Nanobody Design Against a Ricin B Lectin Domain

The target is a ricin B lectin domain-containing protein from an unclassified Nonomuraea.

Target sequence: MYPPGTPGPFRIANHGSGLCLDTGSFGSSVYVGRCNGDDAGQRWGWWNGGWLINLQLDQCLAAVTISGAVQARLQPCVDYPFQHWTHQNFAILNTSTGTNRCLQPAAAVEGANVAPVTCRTTSSQGWSVTYW

Starting nanobody, numbered sequentially along the chain: QVQLQESGGGLVQAGGSLRLSCAASGNTSRIYSMGWYRQAPGKEREFVASIILGYFTKYADSVKGRFTISRDNAKNTVYLQMNSLKPEDTAVYYCAVRVIGRLGAGGSETYWGQGTQVTVSS

Structure prediction before any mutation:
Amino acid sequence: MYPPGTPGPFRIANHGSGLCLDTGSFGSSVYVGRCNGDDAGQRWGWWNGGWLINLQLDQCLAAVTISGAVQARLQPCVDYPFQHWTHQNFAILNTSTGTNRCLQPAAAVEGANVAPVTCRTTSSQGWSVTYW
Amino acid sequence: QVQLQESGGGLVQAGGSLRLSCAASGNTSRIYSMGWYRQAPGKEREFVASIILGYFTKYADSVKGRFTISRDNAKNTVYLQMNSLKPEDTAVYYCAVRVIGRLGAGGSETYWGQGTQVTVSS
Repeated sequence: MYPPGTPGPFRIANHGSGLCLDTGSFGSSVYVGRCNGDDAGQRWGWWNGGWLINLQLDQCLAAVTISGAVQARLQPCVDYPFQHWTHQNFAILNTSTGTNRCLQPAAAVEGANVAPVTCRTTSSQGWSVTYW
Repeated sequence: QVQLQESGGGLVQAGGSLRLSCAASGNTSRIYSMGWYRQAPGKEREFVASIILGYFTKYADSVKGRFTISRDNAKNTVYLQMNSLKPEDTAVYYCAVRVIGRLGAGGSETYWGQGTQVTVSS
């Protein structure tokens, strides 16, 4: 049971672009969009144990390999390492494949795909997780 | 396993109110979402309301402003306060909980209650 006073819904804002982590009304991909507290796809919960839950879709972010590339996708929530994320030094990272991968938008533009890539100390991999 | 016990259904005249309850027991530590669905005869089960992580509420458009979902986290119990009831709200109401799936489960799991009948007469 998640305790009373659970923090959220969270805004997850990218330092390099000024855009927010987002998803559509359906589908499983994540991207960056103009920060908007009324956009349900930008409302995230962070559950103890590392689950990053999109509250619109009631699904958990996962690092998955698709056609040889690691992608970020929303999936039914499960206790697997590929759904465990850590927010550390502003990076949102997953270690499920034995290497650190950090969320990064493909470009600093609205709609850009967000994927876990090799971690680097850059603003494009920096995220502020705050209340809306 | 999670066991769900629903209560509070019944017959009510249009404009009236009912409060549904659903208590979860068993292995409740992995429950992250609780909610209500309904199914009228000859129709598919449809979403009514949910509460996620104990604080984030969602409602179907057809019930916004009339229904309120709430949760008592200490009792693992979710409530649906239904006001201004209409004949169109007549259905079997099902409690649903979603849990984090265990390793090997293939994904999250949904547990359903037995259903409680709500009948709204004109």

All structures and binding outcomes here come from computation, not measurement.

Mutant 1. What L103Y and S108I do to predicted binding is leave it about as it is. In the binder's CDR3, Tyr103 packs on target Tyr80 just as leucine does, while Ile108 gives up serine's contact with target Pro76 and its backbone hydrogen bond to Cys77. The starting design remains the reference, the best design so far.

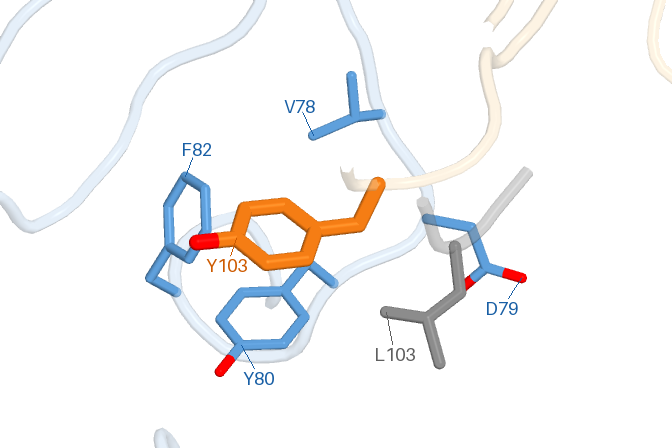
L103Y beside target Asp79 and Tyr80, with the old side chain gray, the new one orange and target residues blue. The close-ups each come from a single predicted structure, whose polar contacts are dashed; the discussion ignores those that don't recur across predictions.

Mutant 2. Predicted binding strength for the S29A, L103M variant seems level with the reference. Position 29, in CDR1, only grazes target Trp47 as either serine or alanine, and Met103 keeps the packing on target Tyr80. That exposed ring appears to accept several hydrophobic partners. Neither swap is kept.

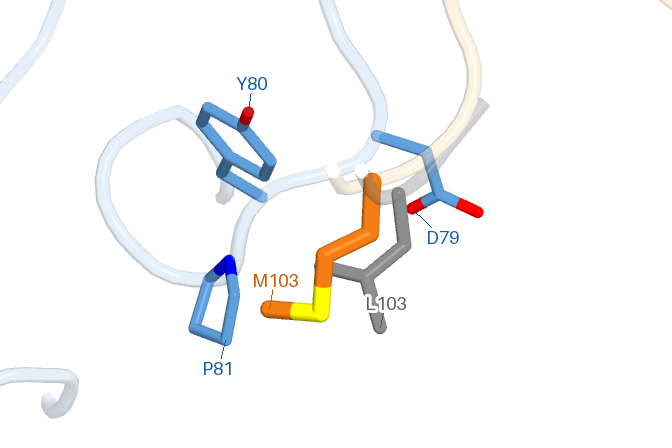
L103M beside target Asp79, Tyr80 and Pro81.

Mutant 3. S29Y with I52Y likely disfavors complex formation. In the reference, Ile52 of CDR2 packs on target Leu55 and Asp58, where a tyrosine ring may be too bulky. The mutant cannot be placed reliably on the target, so this remains an inference, and both swaps are dropped.

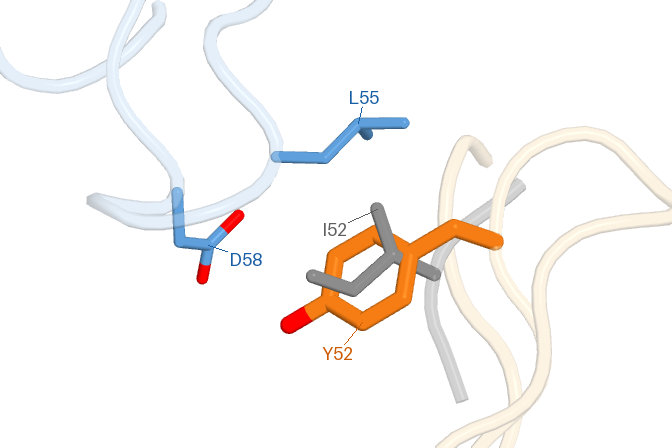
I52Y beside target Leu55 and Asp58.

Mutant 4. What K58L and R102N do to modelled binding is weaken it. Binder Lys58, in CDR2, hydrogen-bonds to the backbone of target Leu55 and Gln56, which a leucine side chain cannot do. Arg102 of CDR3 has no lasting contact to lose, making the lysine the likelier cause, although the mutant's binding geometry is uncertain. The reference stands.

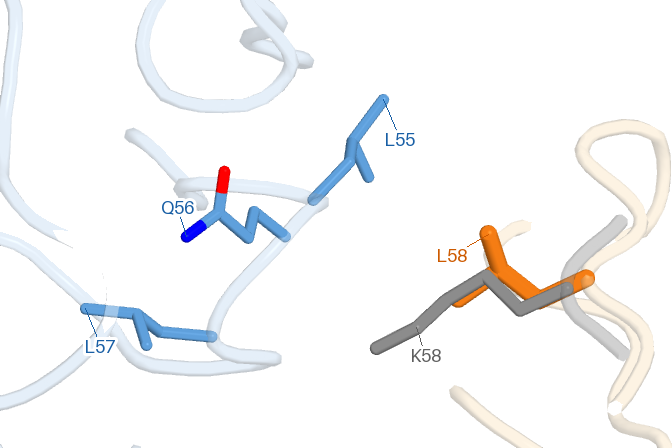
K58L beside target Leu55, Gln56 and Leu57.

Mutant 5. Predicted binding strength for the F56Y, L103P variant seems higher than for the reference. Tyr56, in CDR2, retains phenylalanine's packing on target Arg43 and Leu55, reaches Pro9, and gains a hydrogen bond to Arg43, as its new hydroxyl allows. Pro103 packs on target Asp79 instead of Tyr80 and may stiffen CDR3. Binder Tyr32 also picks up target Ile53. Either swap could be responsible, and both pass into the new reference.

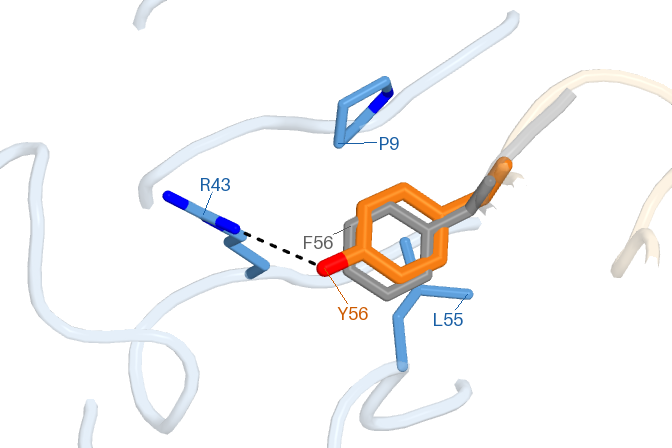
F56Y beside target Pro9, Arg43 and Leu55.

Mutant 6. Together, Y56V, R98P and P103R likely disfavor complex formation strongly. No dependable pose emerges, but valine lacks the ring and hydroxyl that Tyr56 presents to target Arg43, and proline cannot replace the salt bridge from Arg98, in CDR3, to target Asp58. Arg103 also removes the proline that rests on target Asp79. The causes cannot be separated, and nothing is kept.

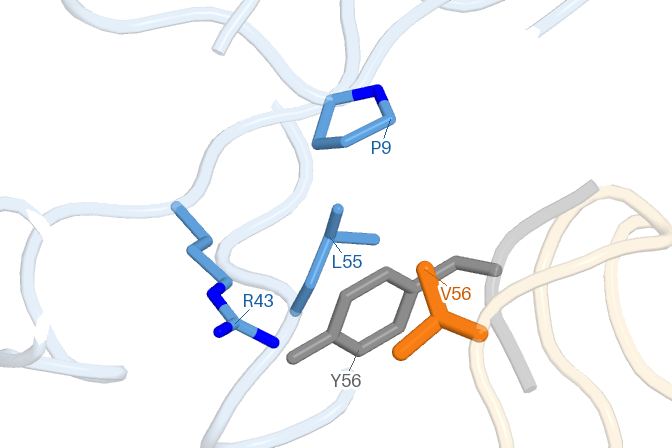
Y56V beside target Pro9, Arg43 and Leu55.

Mutant 7. What Y55F and K58R do to predicted binding is weaken it greatly. In CDR2, Phe55 still packs on target Gly8 and Pro9 and adds Tyr2 and Pro7, but loses tyrosine's hydrogen bond to the Gly8 backbone. Arg58 bonds to the backbone of target Gln56 but no longer Leu55, and binder Leu53 also leaves Leu55. The extra packing apparently cannot offset these losses, and the reference stays.

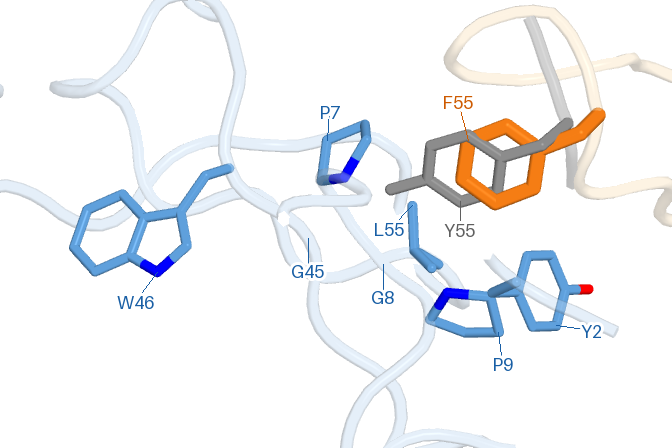
Y55F beside target Tyr2, Pro7, Gly8 and Pro9.

Mutant 8. Computed binding strength for the Y32T, L53Y, P103A variant seems far lower than for the reference. Tyr32, in CDR1, covers target Trp47, Ile53, Asp58 and Cys77, whereas the small threonine merely brushes Asp58. Tyr53, in CDR2, trades target Gly45 for Trp46 and bonds to the Trp47 backbone, while Ala103 shifts from target Asp79 to Tyr80. Binder Tyr56 loses its hydrogen bond to Arg43. Uncovering the hydrophobic patch around Trp47 plausibly contributes, and all three swaps are discarded.

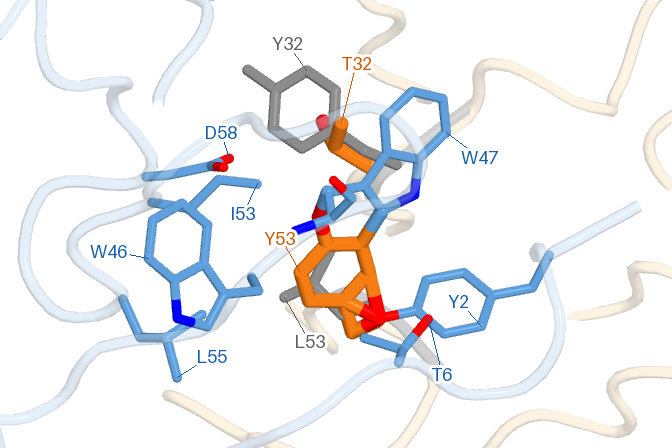
L53Y and Y32T beside target Trp46, Trp47, Ile53, Leu55 and Asp58.

Mutant 9. K58P with G101D likely disfavors complex formation. Pro58 loses lysine's hydrogen bonds to target Leu55 and Gln56. In CDR3, Gly101 pairs backbone to backbone with target Cys77 and Asp79, but Asp101 holds only Asp79, perhaps because a side chain distorts this close fit. Binder Tyr56 also leaves Pro9, and Gly104 loses its backbone bond to Tyr80. The reference is unchanged.

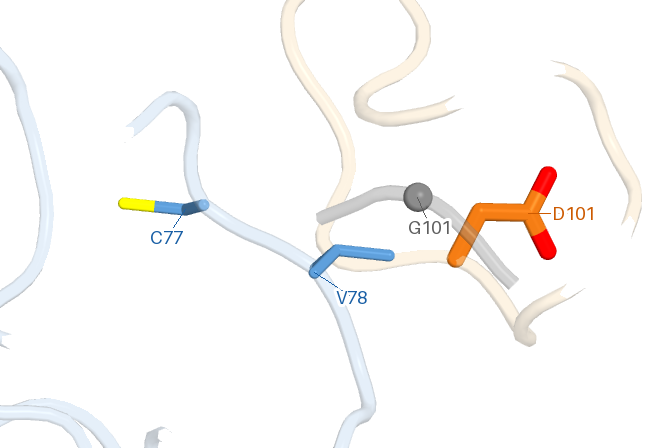
G101D beside target Cys77 and Val78.

Mutant 10. What I52V, L53Y and Y55L do to predicted binding is weaken it sharply. These CDR2 swaps shorten the side chain against target Leu55 and Asp58, enlarge the one against Trp47 and Ile53, and remove the ring and hydroxyl at Gly8 and Pro9. The loop may no longer match the surface, though the model is too uncertain to show how. None is retained.

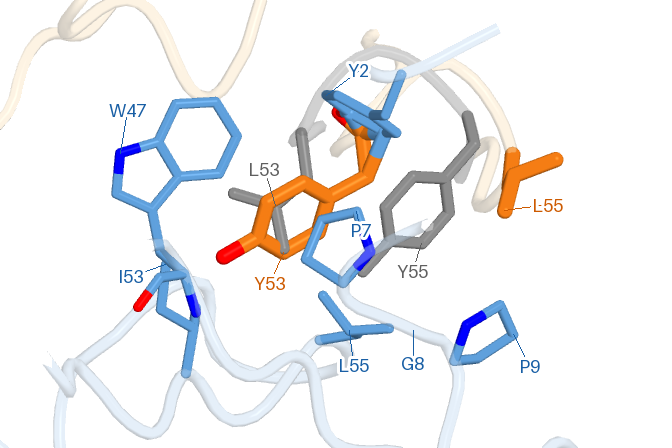
L53Y and Y55L beside target Gly8, Pro9, Trp47, Ile53 and Leu55.

Mutant 11. Predicted binding strength for the Y32I, I100L variant seems higher than for the reference. Ile32 keeps target Trp47 and Cys77 while releasing Ile53 and Asp58. Leu100, in CDR3, meets the same target residues as isoleucine: Trp47, Trp51, Cys77, Val78 and Asp79. Binder Ile31 gains a backbone hydrogen bond to Trp47, but Lys58 loses its bond to Leu55 and Ser108 its bond to Cys77. The contacts alone do not explain the gain, which may reflect a snugger hydrophobic fit. This mutant becomes the reference.

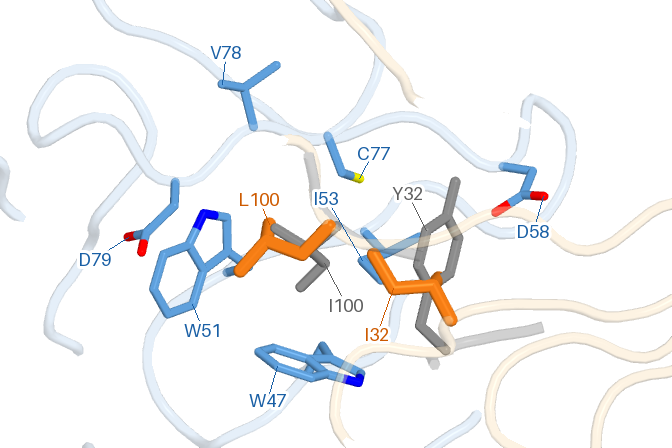
I100L and Y32I beside target Trp47, Trp51, Cys77, Val78 and Asp79.

Mutant 12. S29F with R30L likely disfavors complex formation. In this reference, Arg30 of CDR1 forms a salt bridge with target Asp79. Leu30 cannot, and like Phe29 it only skims target Trp47. A charge pair seems to be surrendered for little new packing, and both swaps are dropped.

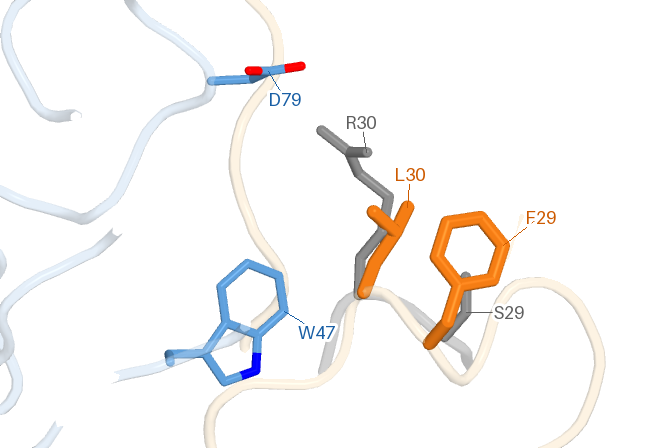
R30L and S29F beside target Trp47 and Asp79.

Mutant 13. What I31R, L53I and Y56N do to modelled binding is weaken it greatly. No reliable complex is obtained. Asparagine lacks Tyr56's broad face for target Pro9, Arg43 and Leu55, and isoleucine branches earlier than Leu53, possibly fitting less well against target Gly45 and Trp47. Ile31 bonds to Trp47 through its backbone, so arginine's effect there is unclear. The reference stands.

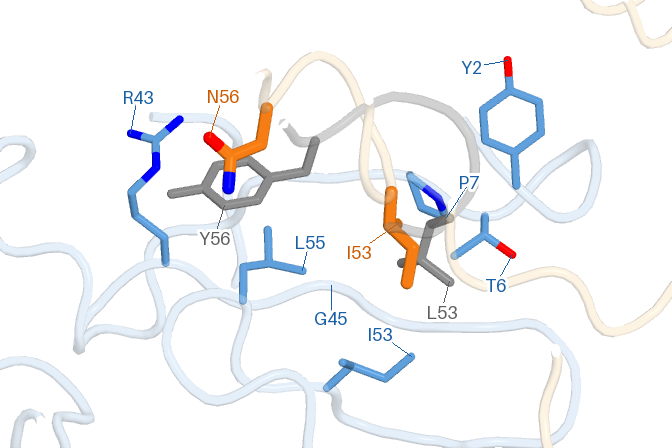
L53I and Y56N beside target Arg43, Gly45, Ile53 and Leu55.

Mutant 14. Predicted binding strength for the S33T, G104A, S108Q variant seems higher than for the reference. Thr33, in CDR1, preserves serine's hydrogen bond to target Asp58 and adds packing, presumably through its methyl group. Gln108 packs on target Pro76 as serine does, while Ala104 gives up the backbone bond to Tyr80. Binder Leu53 exchanges target Leu55 for Trp46. No swap is tested alone, and all three enter the new reference.

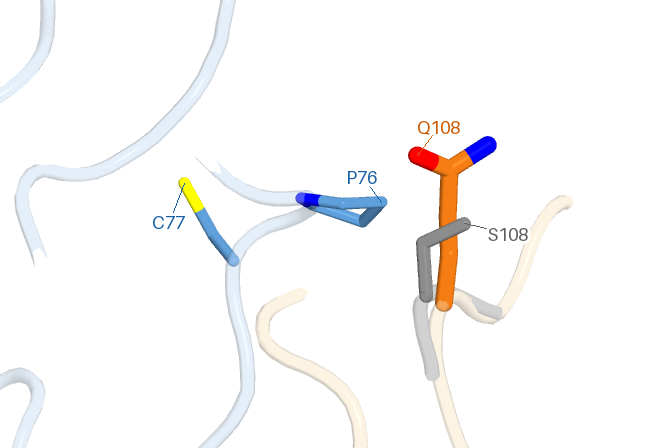
S108Q beside target Pro76 and Cys77.

Mutant 15. I52F with G107D likely disfavors complex formation strongly. Phe52 keeps target Leu55 but moves from Asp58 to Ile53. Binder Thr33 loses its hold on Asp58, and Leu53 leaves Gly45, suggesting that the ring displaces its neighbors. Binder Tyr55 and Lys58 regain backbone bonds to Gly8 and Leu55, and Lys58 forms a salt bridge with Asp58, yet these do not compensate. Position 107, in CDR3, scarcely meets target Val78 either way. Neither swap is kept.

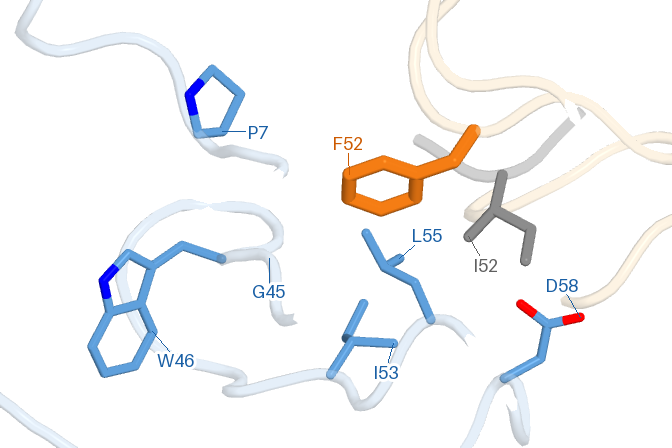
I52F beside target Ile53, Leu55 and Asp58.

Mutant 16. What Y56F and Q108S do to predicted binding is weaken it. Phe56 retains the packing on target Pro9, Arg43 and Leu55 but loses the hydrogen bond to Arg43. The shorter Ser108 only grazes target Pro76, Cys77 and Val78, and binder Leu53 leaves Trp46. This supports a role for the tyrosine hydroxyl, the glutamine or both, and the reference stays.

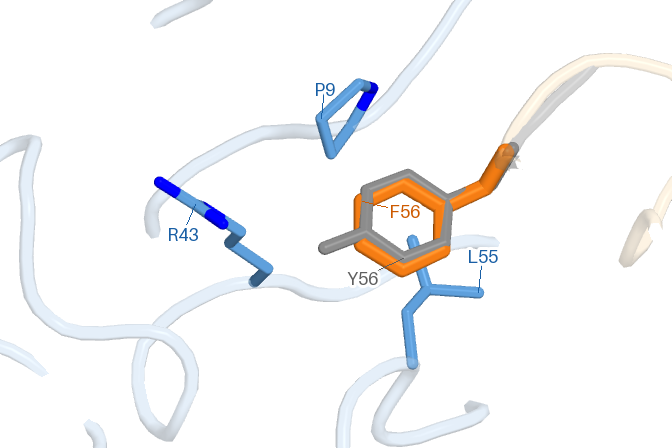
Y56F beside target Pro9, Arg43 and Leu55.

The best design is mutant 14, carrying Y32I, S33T, F56Y, I100L, L103P, G104A and S108Q. It is predicted to bind far better than the starting nanobody, with a confidently modelled interface.

Final sequence: QVQLQESGGGLVQAGGSLRLSCAASGNTSRIITMGWYRQAPGKEREFVASIILGYYTKYADSVKGRFTISRDNAKNTVYLQMNSLKPEDTAVYYCAVRVLGRPAAGGQETYWGQGTQVTVSS

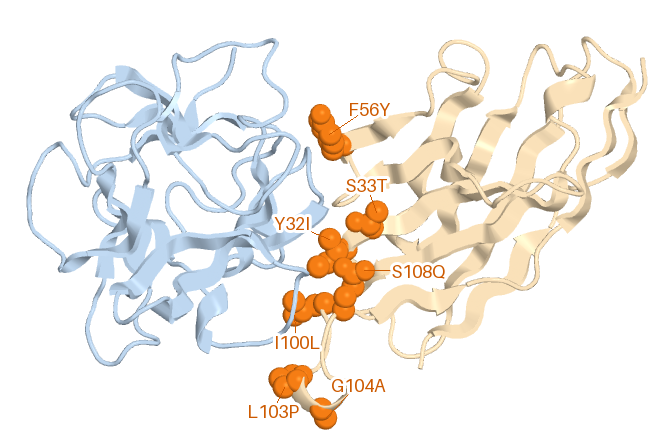
The final complex, with the target pale blue, the binder pale orange and side chains that differ from the start as orange spheres.

For this target, the predictions favor aliphatic side chains at binder positions 32, 53 and 100, covering the hydrophobic surface around target Trp47, Trp51, Ile53 and Cys77. Target Asp58 is best served by a salt bridge from Arg98 and a hydrogen bond from Thr33, with Ile52 packed alongside. Tyrosines at binder positions 55 and 56 suit target Gly8, Pro9 and Arg43, and Lys58 reaches the Gln56 backbone. Along the target loop from Pro76 to Tyr80, the favored design uses Gly101 for backbone pairing, with Pro103 and Gln108 for packing, although position 103 appears more tolerant.

The predictions argue against aromatic rings at binder positions 52 and 53, small residues at 32 and 56, an aspartate at 101, and replacing Arg30, Tyr55, Lys58 or Arg98. Because every mutant combines swaps, these preferences are inferences from groups of changes.